# Mutations in a minibinder against an antibiotic biosynthesis monooxygenase

The target is an antibiotic biosynthesis monooxygenase from Phyllobacteriaceae.

Target sequence: MIRRIWRGYTRPENADAYEHLLDSLMFPAVEGMRLPGYKSMELLRRDTDDGEIEFVWVINFDSTKDLSPLRAEGNDPVSVPRAAQKLLIRWDERATYYDMRQSRPRG

Starting binder sequence: MRELLERVFPKLEIVALQQLGKTSWFAQLEDKKDAEKEYLVAVRKEKTYYEILLYPEEAGDAKPYVYRIPIQ

In silico complex, binder last:
């Protein structure tokens, strides 16, 4: 399983609006693409020591072999819509793909 | 695919267009008269038509506009 990870950062006053934008527009748009190998998404949120709010957007794939070669080889530039840019102070310019080597559920 | 989207959305400008798979594309469009009005577009190629989903930035309930365009 491959995990695609992207991070974005907001000021505290914009965090809820940004999370809403992701939930109401961005996530449905990505799900509507029906990307080959797509399995699920997760959104993580935390307060950083610098007072920013960090969002981690994870997209999980069985395999990326059927995606565009640019995207599958970790060359995945992220084009951030202007609505999101108004809420973000900084973000990853490209997403990073990780191969999940182990998963150890409590058993 | 650029030509198809230009025909379907003559009042919108293509800002970004990526092919994500053999039958899947993603695009970002802007209103030609108001660049602050943005749209996300998902395209899938079906057997006899392209299915195009247009997501307005301000669509609060996340219901896209759906267009089905015959391949020929």
């Amino acid at each position: 399983m491959i995990r695609r990870i992207w991070r974005g950062y907001t000021r505290p006053e914009n965090a809820d609006a940004y999370e809403h934008l992701l939930d109401s527009l961005m996530f449905p748009a990505v799900e509507g693409m029906r990307l080959p190998g797509y399995k699920s998404m997760e959104l993580l949120r935390r307060d950083t020591d610098d007072g920013e709010i960090e969002f981690v957007w994870v997209i999980n794939f069985d395999s990326t072999k059927d995606l565009s070669p640019l995207r599958a080889e970790g060359n995945d530039p992220v084009s951030v819509p202007r609505a999101a840019q108004k809420l973000l102070i900084r973000w990853d310019e490209r997403a990073t793909y990780y191969d999940m080597r182990q998963s150890r559920p409590r058993g | 695919m650029r030509e198809l989207l230009e025909r379907v959305f003559p009042k919108l400008e293509i800002v970004a267009l990526q092919q994500l798979g053999k039958t899947s594309w993603f695009a970002q469009l802007e209103d030609k008269k108001d660049a602050e009005k943005e749209y996300l577009v998902a395209v899938r190629k079906e057997k006899t038509y392209y299915e195009i989903l247009l997501y307005p930035e301000e669509a609060g309930d996340a219901k896209p506009y759906v267009y089905r365009i015959p391949i020929q």

All structures here are predicted, and the changes in binding are computed from them rather than measured.

## Gly21Thr

Gly21Thr gives no predicted change in binding. Gly21, on the binder's first strand, only grazes target Asp66, whereas threonine rests against target Pro36 and Leu67. Next door, binder Leu20 loses its contact with target Arg71, so gain and loss may cancel. The starting design remains the parent sequence.

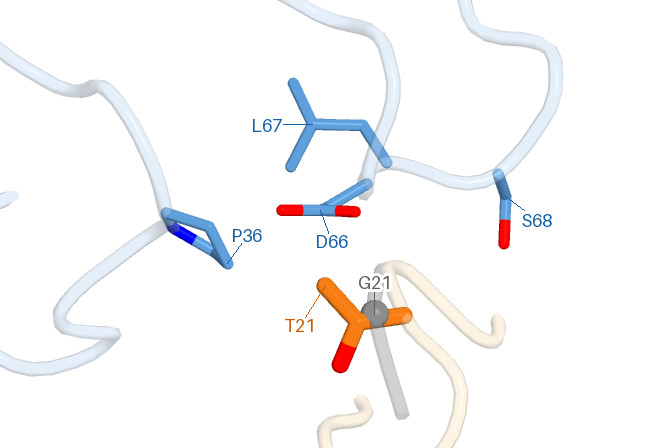
Gly21Thr, with the old residue in gray, the new one in orange, and target Pro36, Asp66, Leu67 and Ser68 in blue. In every panel, a dashed line is a polar contact in that particular model; a bond that most other predictions lack is treated as absent in the text.

## Leu40Val

Applied to this binder, Leu40Val is predicted to be neutral for binding. From strand 3, the leucine reaches Leu25, Met26 and Ala29 on a target helix, and the shorter valine keeps only Leu25. Binder Phe26 picks up target Met26, which may compensate, although hydrogen bonds are also lost from binder Gln18 to target Arg71 and from binder Glu38 to the backbone of target Arg82. Leucine stays.

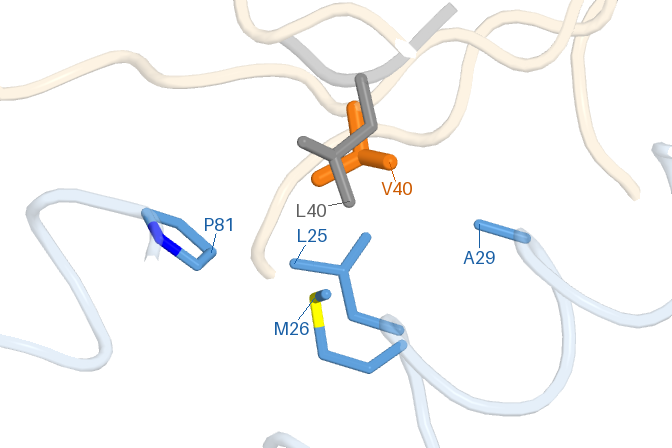
Leu40Val beside target Leu25, Met26, Ala29 and Pro81.

## Gln28Ile

With Gln28Ile in place, predicted binding rises. The glutamine, on strand 2, hydrogen-bonds to the side chain and backbone of target Ser79. Isoleucine gives up those bonds but still lies against Ser79 and extends to target Pro81, which binder Leu40 now contacts too. Covering the nonpolar proline ring is probably worth more than polar bonds that must compete with water. This candidate becomes the parent sequence.

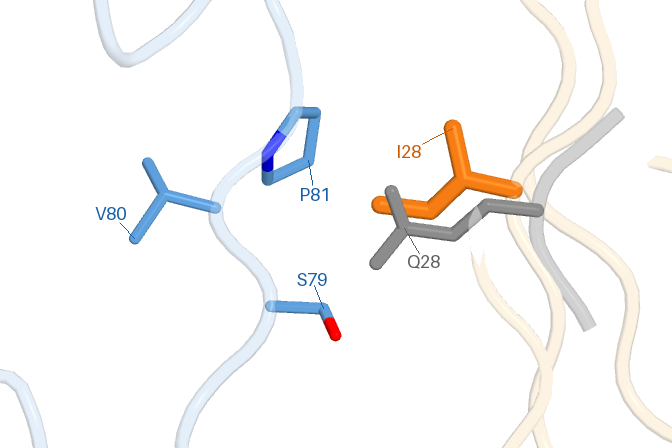
Gln28Ile with target Ser79, Val80 and Pro81.

## Leu40Phe

If Leu40Phe is introduced, binding is expected to weaken. Phenylalanine meets the same target residues as leucine, namely Leu25, Met26, Ala29 and Pro81, so the contacts alone do not explain the drop. Since the smaller valine is tolerated in the starting design, a plausible reading is that the site has limited room for a bulky, rigid ring. The parent sequence keeps Leu40.

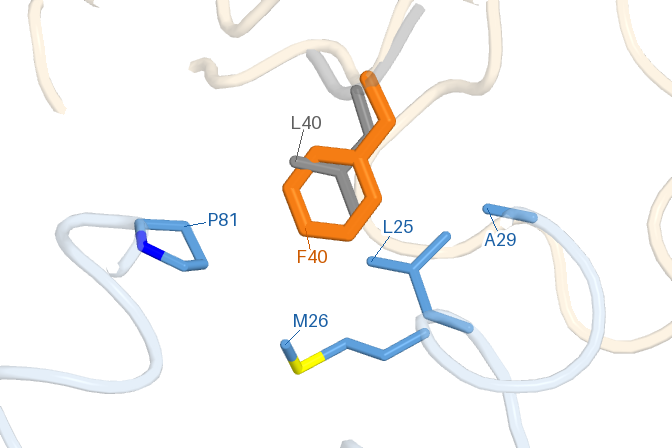
Leu40Phe among target Leu25, Met26, Ala29 and Pro81.

## Ala35Asp

After Ala35Asp, computed affinity holds. The alanine sits in a binder loop, just within reach of target Arg82. With aspartate there, the binder's backbone hydrogen-bonds to that arginine, but the new carboxylate forms no salt bridge. The extra bond brings no evident benefit, and the mutation is left behind.

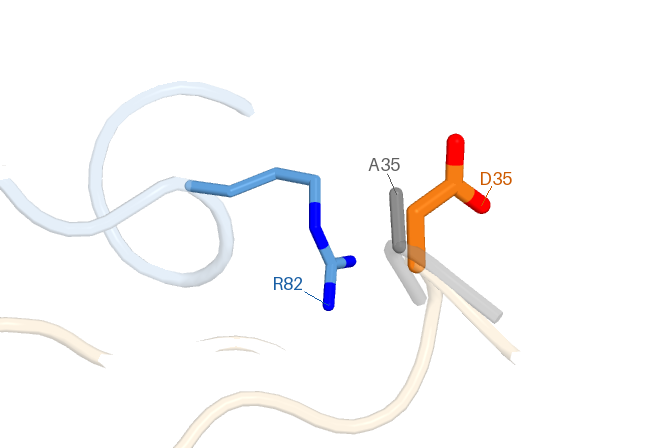
Ala35Asp next to target Arg82.

## Ala62Gly

Our model suggests that Ala62Gly enhances recognition of the target. Ala62, in a binder loop beyond strand 4, has no consistent partner, whereas glycine makes a main-chain hydrogen bond with the backbone of target Ser24. Glycine can adopt backbone angles that are costly for other residues, which may let the loop settle against the target helix. The mutation is carried forward alongside Gln28Ile.

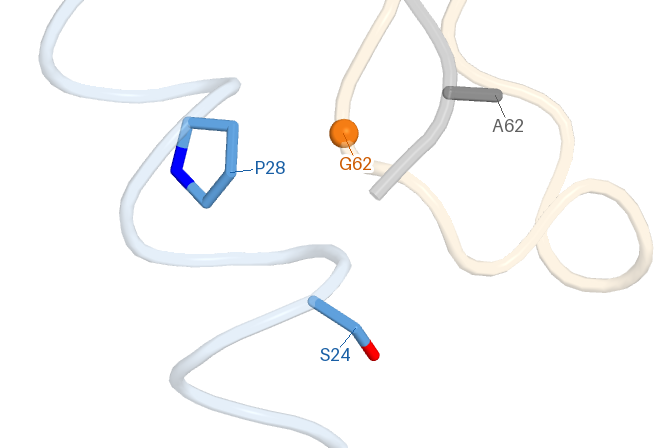
Ala62Gly near target Ser24 and Pro28, with the old binder superimposed on the new pose.

## Ser24Val

Ser24Val makes a better binder, by prediction. The binder's Ser24, on strand 2, only skims target Met33, Leu35 and Pro36, while valine sits firmly against Met33. These neighbours are all nonpolar, so a branched hydrocarbon probably suits them better than a hydroxyl does. Valine also favors strand geometry, which could contribute. It joins the parent sequence.

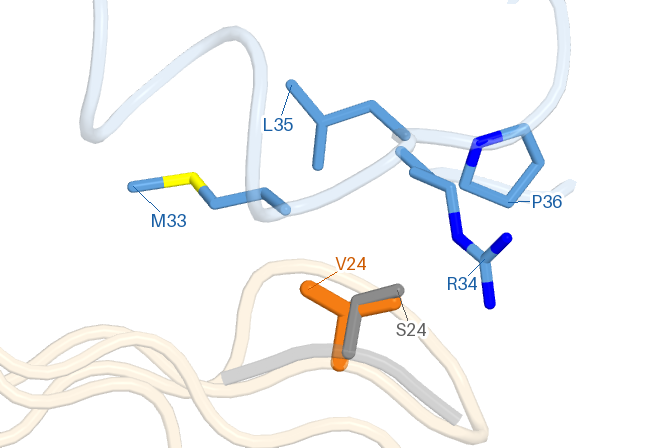
Binder mutation Ser24Val with target Met33, Arg34, Leu35 and Pro36.

## Glu57Ala

In this binder, Glu57Ala is predicted to be beneficial for binding. The loop glutamate lies against target Leu25 and Ala83, which alanine scarcely reaches, and binder Leu40 also loses contact with target Met26. The candidate therefore ranks higher despite touching less. A likely reason is that holding a carboxylate against nonpolar side chains strips away its water without supplying a countercharge. Ala57 is kept.

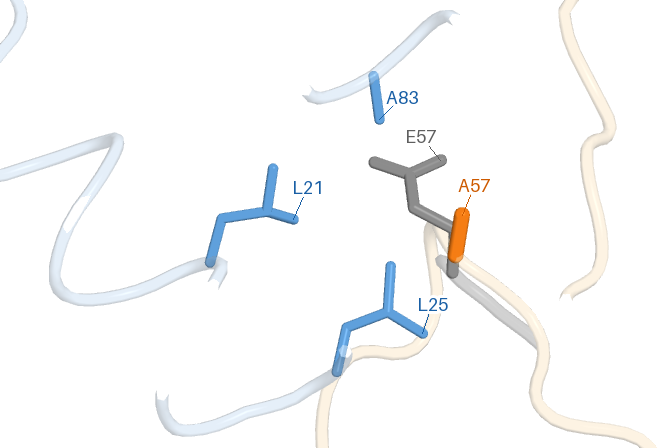
Glu57Ala beside target Leu21, Leu25 and Ala83.

## Leu53Ile

With Leu53Ile in place, modelled binding falls. Leucine, on strand 4, rests on target Gly32, where the absence of a side chain exposes the helix backbone. Isoleucine branches closer to its own main chain and makes only glancing contact. The backbone bond between binder Gly62 and target Ser24 also disappears, suggesting that the altered shape disturbs how the binder sits along the helix. Leu53 stays.

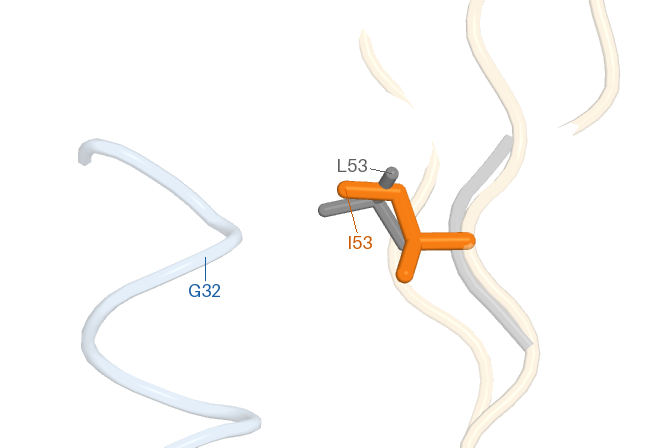
Leu53Ile opposite target Gly32.

## Ala35Pro

If Ala35Pro is introduced, binding is predicted to stay about the same. Proline, like alanine, merely brushes target Arg82. Taken with the aspartate candidate, this suggests that the binder loop accepts either a charge or a constrained backbone here without profiting from it. The parent sequence is unchanged.

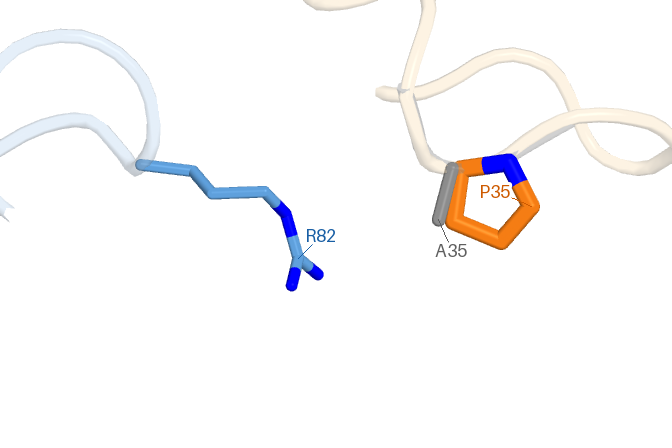
Ala35Pro near target Arg82.

## Ala16Ser

Following Ala16Ser, predicted affinity holds. This strand 1 position has only marginal contact with target Ser79, whichever residue occupies it. The added hydroxyl finds no hydrogen-bond partner on the target, which fits the level outcome. Alanine is retained.

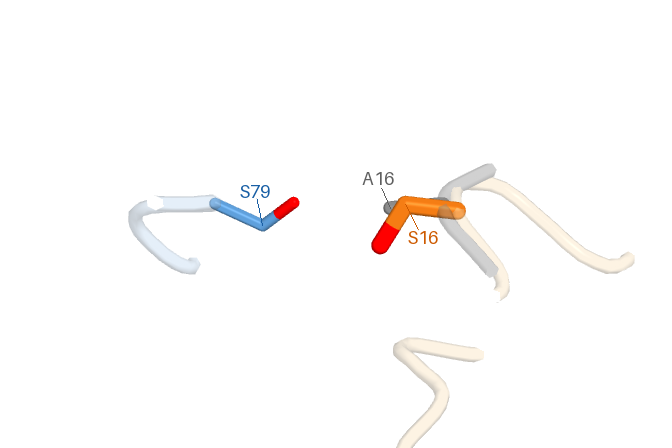
Ala16Ser with target Ser79.

## Leu20Ile

Our model suggests that Leu20Ile leaves recognition of the target essentially unaffected. From strand 1, leucine contacts target Met33 and Leu35. Isoleucine keeps Leu35 and loses Met33, while restoring a main-chain hydrogen bond to target Ser68 that is present in the starting design. The trade appears to be even, and the parent sequence keeps leucine.

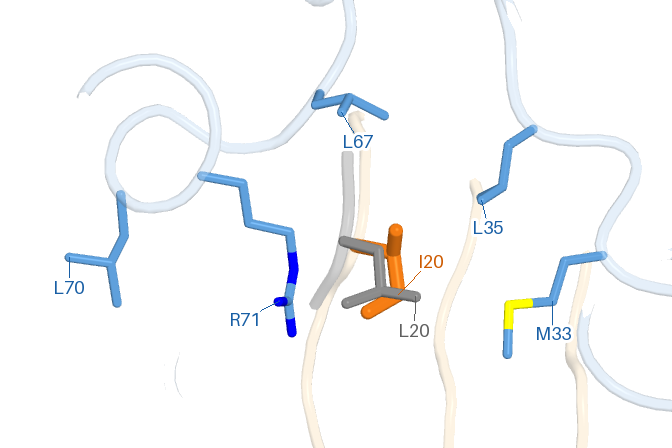
Leu20Ile among target Met33, Leu35, Leu67, Leu70 and Arg71.

## Gln18Val

Gln18Val brings no change in computed binding. In the current parent sequence, this strand 1 glutamine hydrogen-bonds to the backbone of target Pro77. Valine's side chain cannot make that bond and only grazes target Arg71. The bond therefore seems to contribute little, but unlike Gln28Ile, this mutation gains no close nonpolar contact in exchange. Gln18 remains.

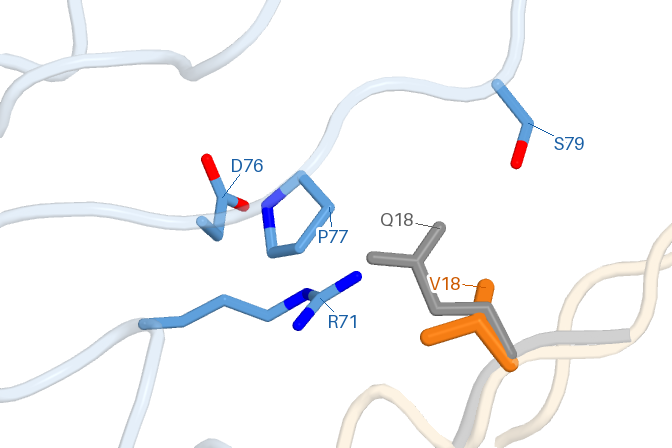
Gln18Val with target Arg71, Asp76, Pro77 and Ser79.

## Glu36Gln

Applied to the parent sequence, Glu36Gln is predicted to be neutral for binding. The glutamate, in a binder loop, forms a salt bridge with target Lys86. Glutamine loses the bridge and stays on the fringe of target Arg82 and Lys86. Ion pairs open to water often yield little net energy, which may be the case here. The mutation is not adopted.

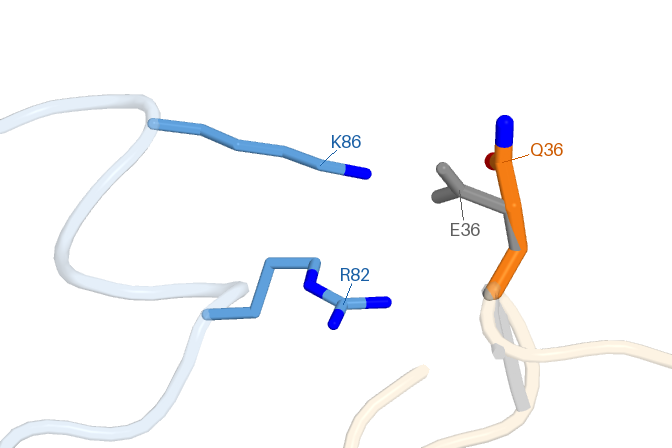
Glu36Gln beside target Arg82 and Lys86.

## Arg44Ile

With Arg44Ile in place, predicted binding stays level. The strand 3 arginine hydrogen-bonds to the backbone of target Gly32 and lies along target Met33 and Arg34, bringing like charges close together. Isoleucine keeps only the Met33 contact. The repulsion goes and binder Glu46 forms a salt bridge with target Arg34, but binder Leu40 loses target Ala29. These effects plausibly offset one another, and Arg44 stays.

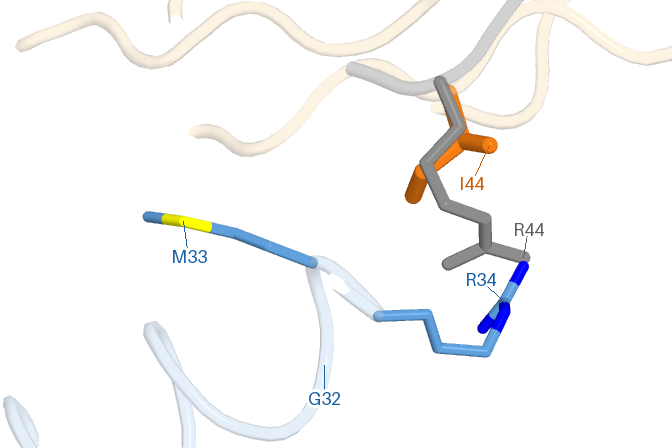
Arg44Ile with target Gly32, Met33 and Arg34.

## Glu36Asp

If Glu36Asp is introduced, binding is expected to remain much the same. Aspartate is shorter than glutamate by a methylene group but still forms the salt bridge with target Lys86. Because glutamine ranks similarly without the bridge, neither length nor charge seems decisive at this binder position. The parent sequence keeps Glu36.

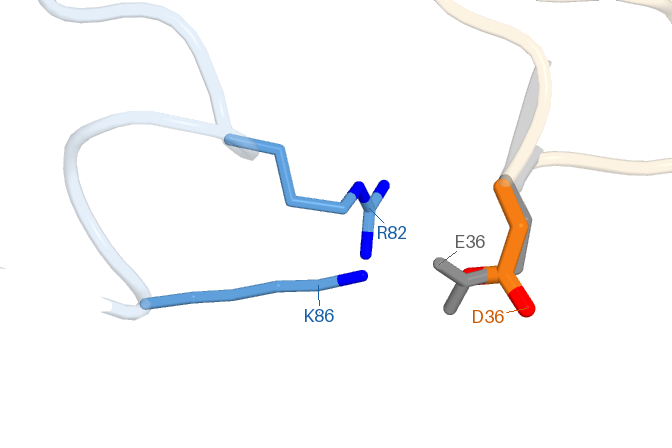
Glu36Asp beside target Arg82 and Lys86.

## Gln28Ile/Ala62Gly/Ser24Val/Glu57Ala

The best design in the series carries Gln28Ile/Ala62Gly/Ser24Val/Glu57Ala. It ranks far above the starting binder in predicted binding, and its interface is modelled with confidence.

Final binder sequence: MRELLERVFPKLEIVALQQLGKTVWFAILEDKKDAEKEYLVAVRKEKTYYEILLYPAEAGDGKPYVYRIPIQ

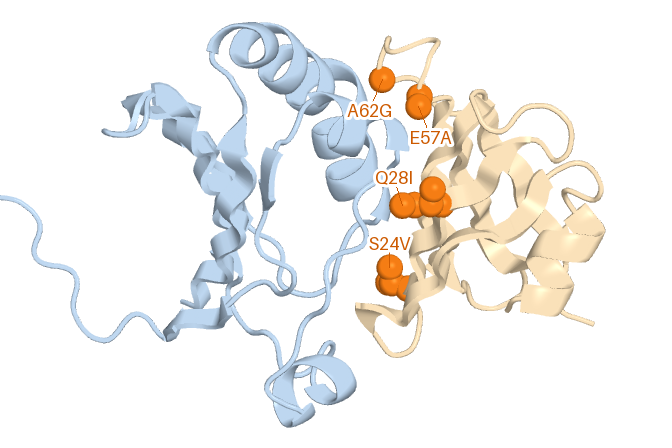
The whole final complex, with the target in pale blue, the binder in pale orange and the side chains that differ from the start as orange spheres.

## What this target wants from a binder

The predictions favor a largely nonpolar sheet face laid across the target's Ser24 to Met33 helix and the nearby loops. Binder Leu20, Phe26 and Ala42 gather around target Met33. Binder position 24 does better with valine than serine beside this patch, and in the final model it rests on target Leu35. Binder Ile28 and Leu40 share target Pro81, with Leu40 also reaching target Leu25 and Ala29. Aliphatic side chains suit both positions.

Along the helix, the predictions favor leucine at binder position 53, against target Gly32, and glycine at 62, bonded to the backbone of target Ser24. At binder position 57, small, uncharged alanine is preferred to glutamate. Binder Tyr55 engages target Pro28 and Ala29, while binder Glu30 and Glu38 engage target Arg82. These binder residues, like Phe26 and Ala42, are never varied, so their value is inferred from contacts alone.

The choices to avoid in the binder are phenylalanine at 40, isoleucine at 53, and a return to the polar residues at 24, 28 and 57. Binder positions 16, 18, 20, 21, 35, 36 and 44 tolerate the mutations tried, even where a hydrogen bond or salt bridge comes or goes. Overall, the predictions favor nonpolar side chains of well-matched size and shape over additional polar side-chain contacts.